# Side-chain substitutions in a minibinder against a Fis family regulator

A binding site that mixes hydrocarbon with polar groups poses a problem of balance: a binder has to cover the greasy surface while compensating any polar group that it strips of water. The site studied here, on a Fis family transcriptional regulator from the Burkholderia cepacia complex, was of this kind, with aliphatic and aromatic side chains lying among hydroxyls, charges and exposed backbone.

Target sequence: MSTAHVRAISLENHLALATIRSGHGTSETMIALLRVLYLGYFIVEPDVSDSDLSLFLASEVLLQQSIDSATSELEWSLPTDRLGPIEQLLLRMDALVAGVPKYRYLEAWSKLSRFAESADLSPIPGSKLKEASL

Starting design, a 72-residue minibinder: ESEEAVRNILREIMRVLENYVAEGNVDPSVVFGLIKSILRRIAVSVSDPEVVELIEEFLEEFDERFEELEEQ

The two are predicted to dock like this:
């Protein structure tokens, strides 16, 4: 992918994190971060490592906590000392977007689109969200 | 209260979708689906059945609104 495209993706993602860190998170912030999470998973999913899987699962838990906060306290927030996995997720996404061929990025986007059309709460194996759906 | 928070989230979400469709820069169907994922996750986590019903009613209206926006 072009350098300009890679930079634009990274800027959008890191702005979303900066927004939630400042206490100004919104539903748009959450959409952006969920997109990073699930797109990142689908990029690596054919041969996902244990470390990547742990990062994705930890990040999903934190994003769910932000959603829970918004429904009870009117704020899409997390304490700044708990944003570490989200920061690592964004850096991992930066590396993935810079390193993968465009067709793999587009394939991952198609998988995300299919997940988004489903009623599934998460595509990630071992997701805590699947336990909560009982 | 959860009902007030959820109503604010729903209002904000409709605005976000309208902006994404108008811009045309991101696949709006993916954004639409991620919004539905968020709303389903909220519906699972809240205990108030009136709030769950509110979300479900919105989701039905939301499908119609998205189809209308894409026709433009």
């Amino acid at each position: 992918m072009s350098t300009a495209h890679v930079r634009a993706i990274s800027l959008e993602n890191h702005l979303a994190l900066a927004t939630i860190r400042s206490g100004h998170g919104t539903s748009e912030t959450m959409i952006a971060l969920l997109r990073v999470l699930y797109l990142g998973y689908f990029i690596v999913e054919p041969d996902v490592s244990d470390s990547d899987l742990s990062l994705f699962l930890a990040s999903e838990v934190l994003l769910q906590q932000s959603i829970d906060s918004a429904t009870s306290e009117l704020e899409w927030s997390l304490p700044t000392d708990r944003l570490g996995p989200i920061e690592q997720l964004l850096l991992r996404m930066d590396a993935l977007v810079a390193g993968v061929p465009k067709y793999r990025y587009l394939e991952a986007w198609s998988k995300l689109s299919r997940f988004a059309e489903s009623a599934d709460l998460s595509p990630i194996p071992g997701s805590k969200l699947k336990e909560a759906s009982l | 209260e959860s009902e007030e928070a959820v109503r604010n989230i729903l209002r904000e979400i409709m605005r976000v979708l309208e902006n994404y469709v108008a811009e045309g820069n991101v696949d709006p169907s993916v954004v639409f689906g991620l919004i539905k994922s968020i709303l389903r996750r909220i519906a699972v986590s809240v205990s108030d059945p009136e709030v769950v019903e509110l979300i479900e009613e919105f989701l039905e209206e939301f499908d119609e609104r998205f189809e209308e926006l894409e026709e433009q």

All structures and outcomes below were computational predictions, evaluated at the interface, and none was measured. The binder engaged the target through the first two of its three helices. Each design was built on, and compared with, the best so far, called the current lead. Substitutions always refer to the binder.

## E12R + Y20L

If the starting binder carried E12R + Y20L, it was predicted to bind far less strongly. In its first helix, E12 had hydrogen-bonded to target S27, including the backbone, and Y20 had rested against target E28. Arginine replaced a hydrogen-bond acceptor with a longer donor, while leucine removed an aromatic ring. No reliable complex emerged, so neither effect could be traced, and the starting design remained the lead.

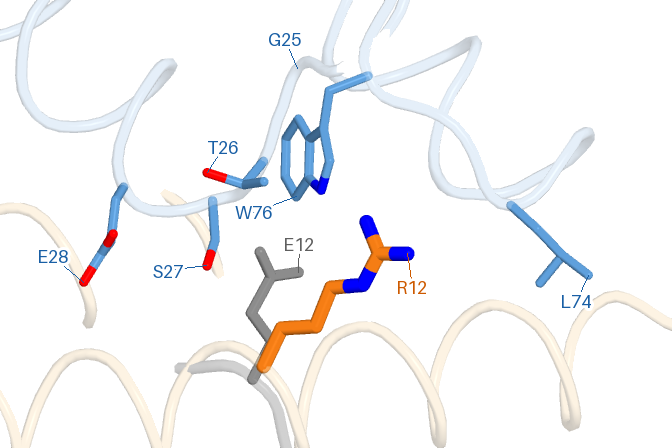
E12R near target T26, S27 and E28, with the old side chain gray, the new one orange and target residues blue. Here and below, any dashes link polar atoms that lie close in one sampled model; the text goes by what most predictions agree on, which may be fewer bonds.

## I9D + L34M

The complex bearing I9D + L34M was likely much looser than the lead's. Binder I9 had packed against target A70, T71 and W76, and binder L34, in the second helix, against target I31 and R35. The model could not place this variant with confidence. Burying aspartate beside a tryptophan would plausibly be costly, although the methionine could also have contributed.

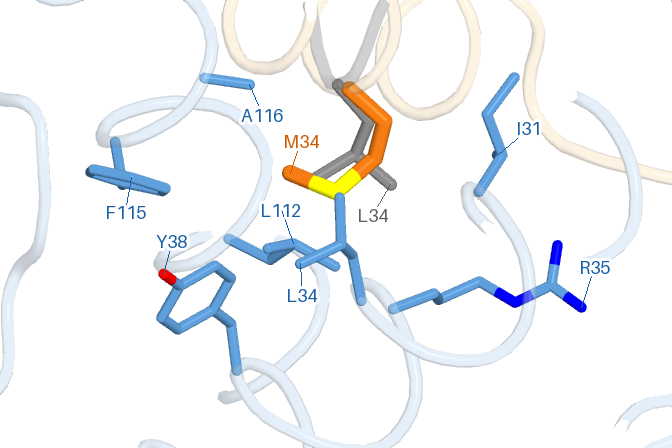
L34M near target I31, L34 and R35.

## A5G + R41A

As for A5G + R41A, it was predicted to bind more loosely than the lead. Binder A5 had sat against target T71 and L74, which glycine only grazed. R41, in the second helix, had hydrogen-bonded to target Y38 and lain along Q64, I67 and L129; alanine lost the bond and most of that packing. Both truncations probably left useful surface uncovered.

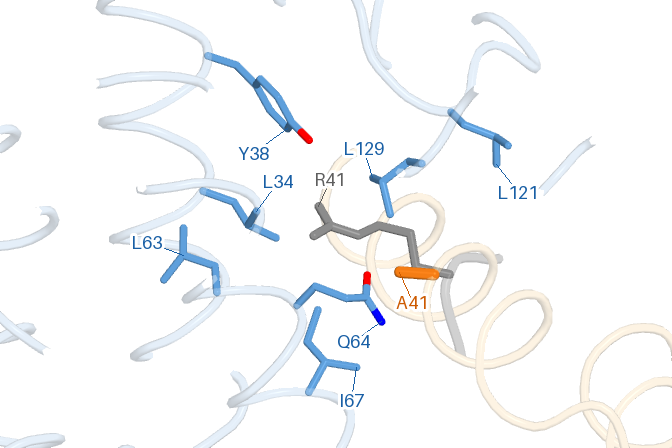
R41A near target Y38, Q64, I67 and L129.

## G33A + R41K

The expectation for G33A + R41K was stronger binding, and it became the current lead. Lysine kept the arginine's hydrogen bond and packing partners, added packing on target Y38, and bonded to the backbone of target L121. Its flexible chain and compact amine apparently suited this partly polar recess. Alanine 33 only brushed target L112, S113 and A116, and the two contributions could not be separated.

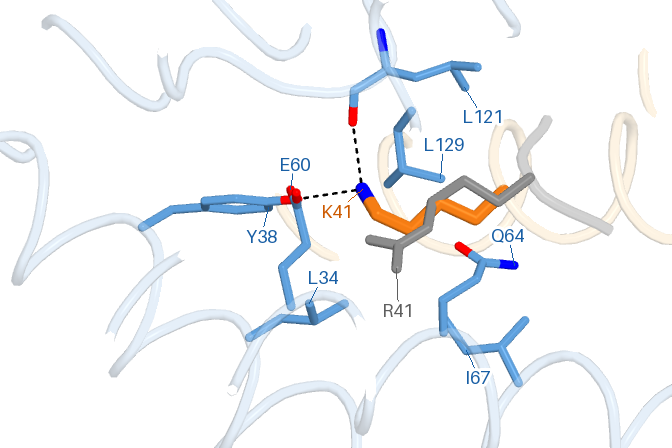
R41K near target Y38, Q64, I67 and L121.

## E12S + V30G + R40K

When E12S + V30G + R40K was assessed, its predicted binding was weaker than the lead's. Serine 12 still bonded to target S27 but lost the backbone bond and the packing. Glycine 30 gave up valine's close contact with target W109. Lysine 40 kept arginine's bonds to the backbone of target A116 and S118 but no longer packed on A119. These thinner contacts may together have explained the loss.

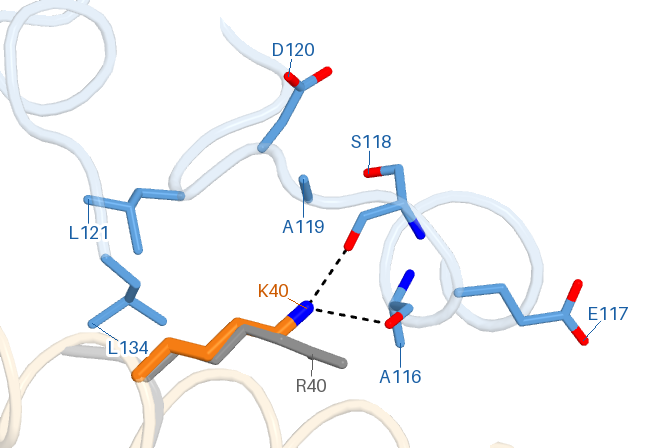
R40K near target A116, S118 and A119.

## S2G + E12R + V30A

With S2G + E12R + V30A, the binder was predicted to bind far less strongly, and no dependable pose was found. Binder S2 had scarcely reached target T71, whereas E12 had bonded to target S27 and V30 had packed on W109. Both designs containing E12R had now fared badly, casting suspicion on the arginine without isolating it.

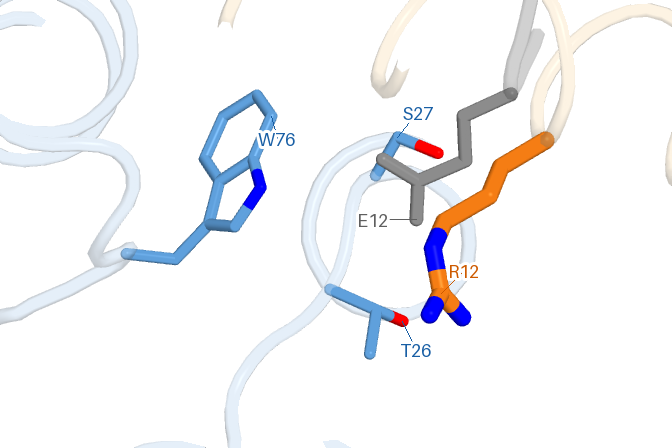
E12R near target T26, S27 and W76.

## I9F + K36I

The modelled complex with I9F + K36I was likely much looser than the lead's, and its geometry was uncertain. Binder I9 had fitted against target A70 and W76, while K36 lay at the fringe near A116 and E117. Taken with I9D, this suggested that position 9 needed a moderately sized aliphatic group, with hydrophobicity alone being insufficient, though neither substitution was tested singly.

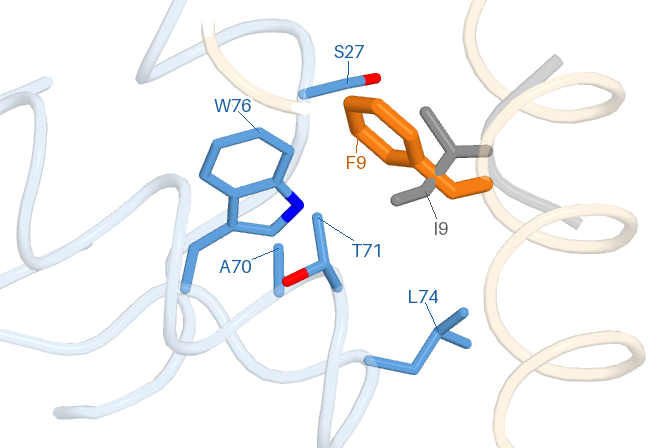
I9F near target A70, T71 and W76.

## V30H + F32A + A33V

Turning to V30H + F32A + A33V, predicted binding was far tighter, and this became the current lead. Valine 33 packed on target S113 and A116, which alanine had only skimmed, suggesting that the branched side chain filled spare room. Histidine 30 maintained valine's contact with target W109, now ring against ring. Position 32 had no persistent target contact before or after. No single substitution could be credited.

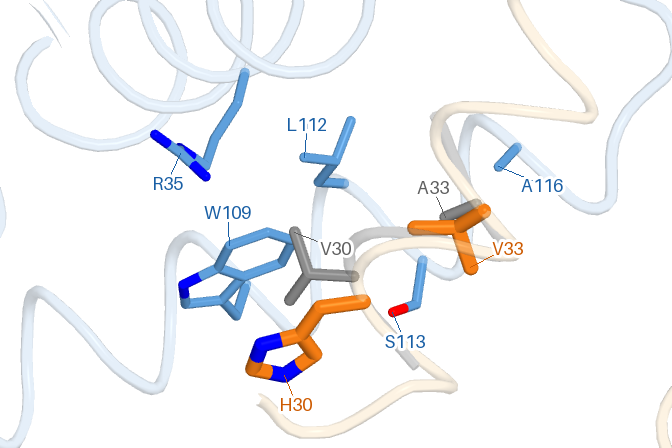
A33V and V30H near target W109, L112, S113 and A116.

## S29K + I38L

S29K + I38L was expected to strengthen binding and was carried forward as the current lead. In the second helix, I38 had packed on target M30, I31 and L34; leucine instead met target L34, I67 and W76. Moving the branch one carbon outward may have matched this hydrophobic patch better. Position 29 stayed clear of the target, although an indirect effect remained possible.

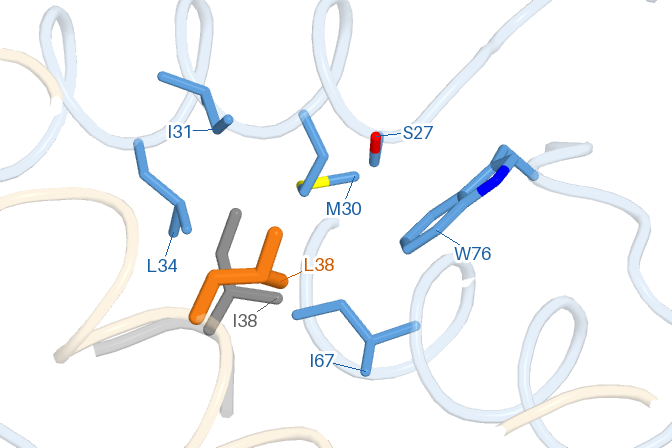
I38L near target M30, I31, L34, I67 and W76.

## V16K + S45A + E50K

Assessed against the new lead, V16K + S45A + E50K had much weaker predicted binding. Lysine 16 kept valine's packing on target E28 and added a salt bridge. Alanine 45 still touched target D68 and T71 but lacked serine's hydrogen bonds to them. Position 50, in the third helix, had no lasting target contact with either side chain.

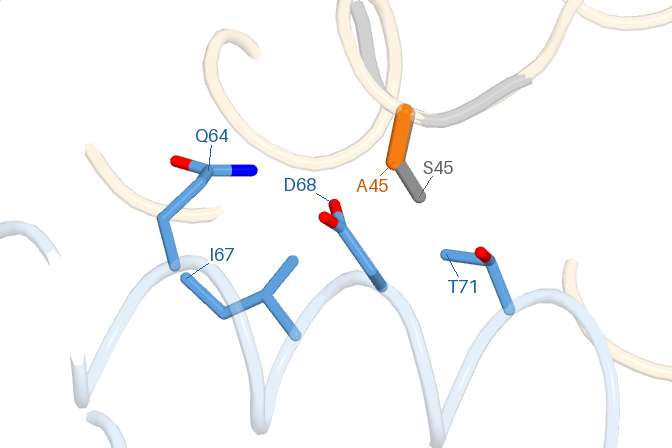
S45A near target D68 and T71.

## V16K + S45A

If the lead received only V16K + S45A, it was still predicted to bind far less strongly, so the loss did not require E50K. The salt bridge to target E28 formed again, and the bonds to target D68 and T71 again vanished. The new ion pair may not have repaid the cost of taking its charges out of water.

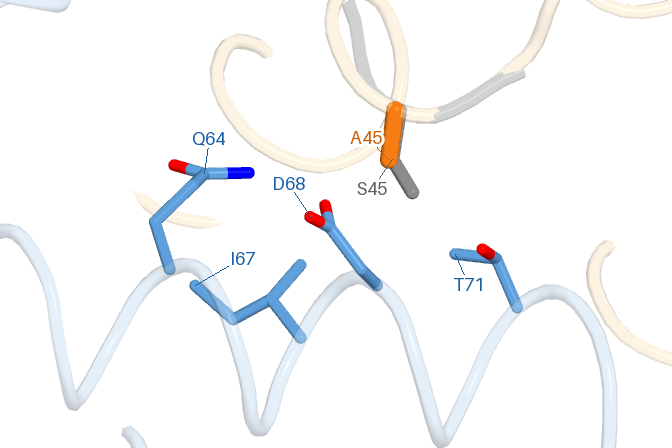
S45A near target Q64, D68 and T71.

## E12S + H30P + K41R

The complex with E12S + H30P + K41R was likely far looser than the lead's. Serine 12 kept a bond to target S27 but lost glutamate's packing. Arginine 41 preserved lysine's hydrogen bonds and gained a salt bridge to target E60, while proline 30, like histidine, touched target W109. These contacts did not explain so large a loss; proline may have strained the second helix.

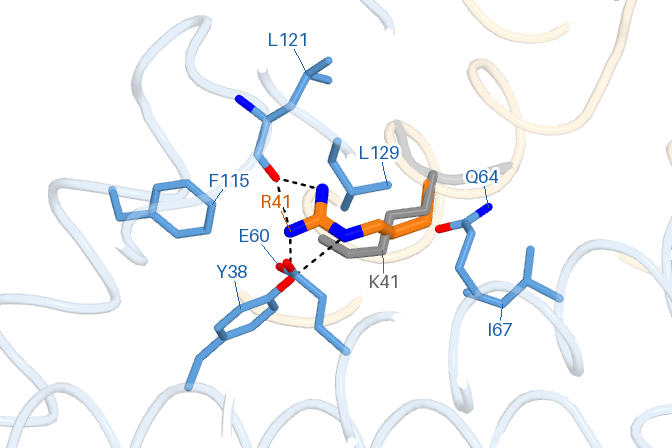
K41R near target Y38, E60, Q64 and L121.

## A5F + S47K

In the case of A5F + S47K, the prediction was looser binding. Alanine 5 had packed on target T71 and L74, whereas phenylalanine met A70 and L74. Binder N8 and I9 lost contact with target L74, and I9 also left A70, suggesting that the ring displaced its neighbours. Loop position 47 made no regular target contact in either form.

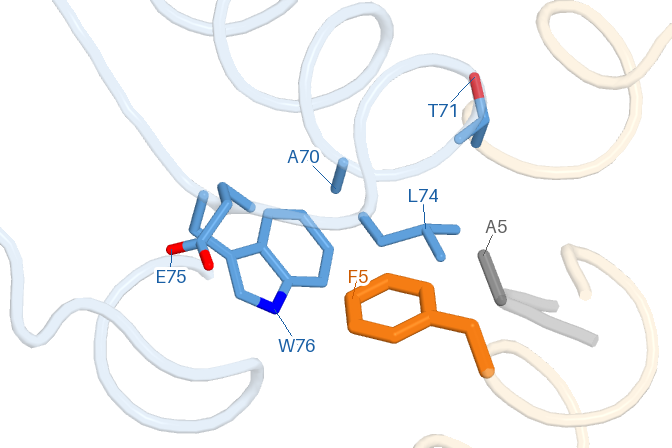
A5F near target A70, T71 and L74.

## V6A + N8Q + S45V

V6A + N8Q + S45V was expected to weaken binding greatly. Alanine 6 lost valine's marginal contact with target T71, and glutamine 8 packed on target L74 as asparagine had. Valine 45 covered target D68 and T71 without serine's hydrogen bonds, plausibly leaving their polar groups unsatisfied.

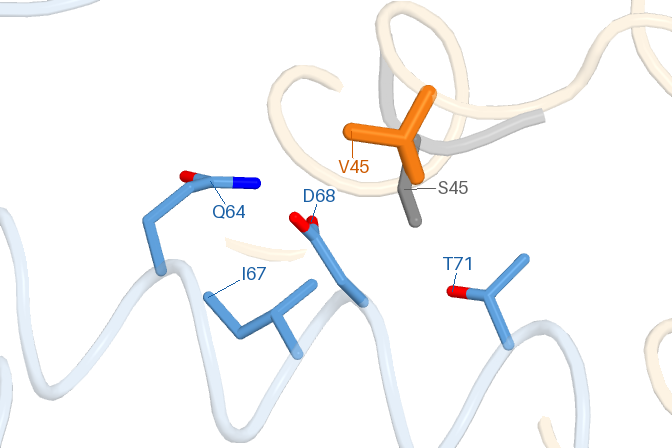
S45V near target D68 and T71.

## I13L + F66K

On assessment, I13L + F66K had weaker predicted binding than the lead. Leucine 13 packed on target S27, which isoleucine had hardly reached, and position 66 stayed away from the target. The contacts offered no explanation, though losing a third-helix phenylalanine might have unsettled the binder's fold.

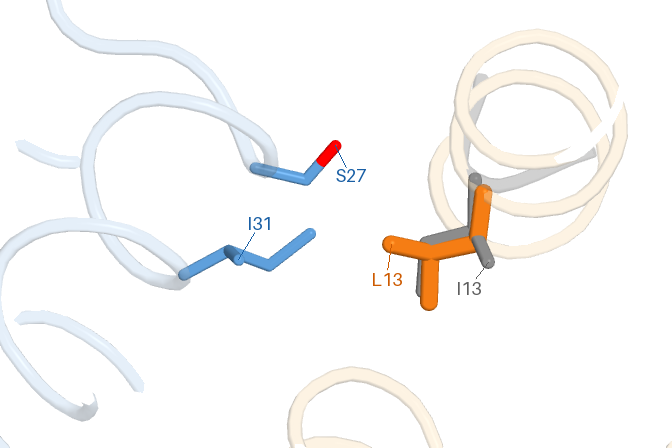
I13L near target S27 and I31.

## A5F + S45A

Given A5F + S45A, the binder was predicted to bind less strongly than the lead. Phenylalanine again shifted the contact from target T71 to A70 at the expense of binder N8 and I9, and alanine 45 again lacked the bonds to target D68 and T71. The decline was milder than with V16K + S45A, hinting that V16K had contributed to that larger loss.

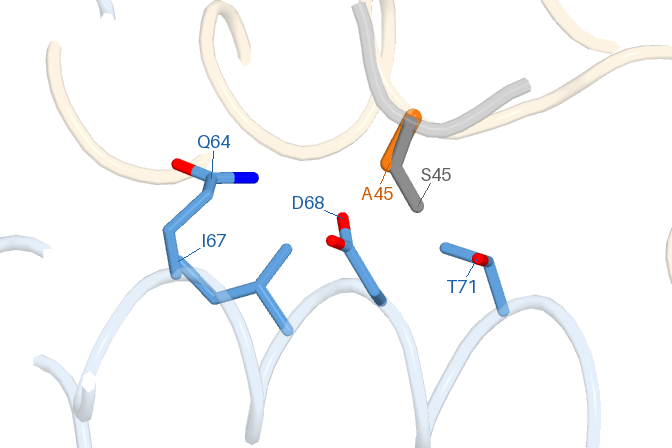
S45A near target I67, D68 and T71.

## The final design

The best design overall was the lead established by S29K + I38L. It differed from the start by S29K + V30H + F32A + G33V + I38L + R41K, had a confidently modelled interface, and was predicted to bind far more strongly.

Final sequence: ESEEAVRNILREIMRVLENYVAEGNVDPKHVAVLIKSLLRKIAVSVSDPEVVELIEEFLEEFDERFEELEEQ

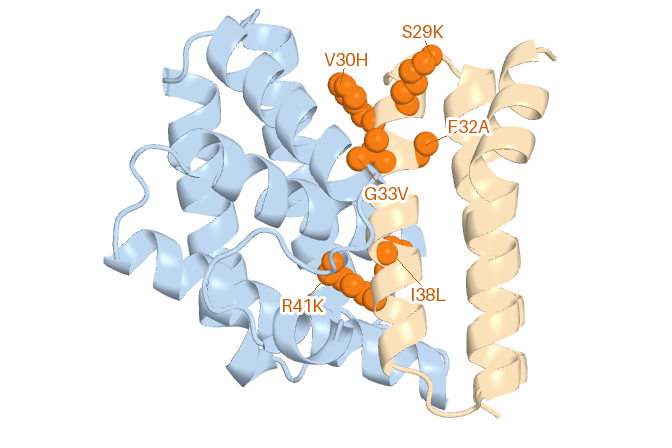
The whole final complex, with the target pale blue, the binder pale orange and side chains that differ from the start as orange spheres.

## What this target wants from a binder

Because substitutions were made in groups, preferences at single positions remained inferences. In the binder's second helix, the predictions favored hydrophobic packing by V33 against target L112, S113 and A116, by L34 against target I31, L34 and R35, and by L38 against target L34, I67 and W76, with H30 on target W109. Polar anchors accompanied this packing: R40 bonded to the backbone of target A116 and S118, K41 reached target Y38 and the L121 backbone, and the small hydroxyl side chain of S45 served target D68 and T71.

In the first helix, the predictions favored a small alanine at position 5 beside target T71 and L74, isoleucine at 9 against target W76, glutamate at 12 for target S27, and V16 and Y20 against target E28. They disfavored designs with aromatic bulk at 5 or 9, aspartate at 9, arginine or serine at 12, lysine at 16, proline at 30, a nonpolar residue at 45, or truncation of positions 5, 30 and 41. An added salt bridge was no guarantee of better predicted binding.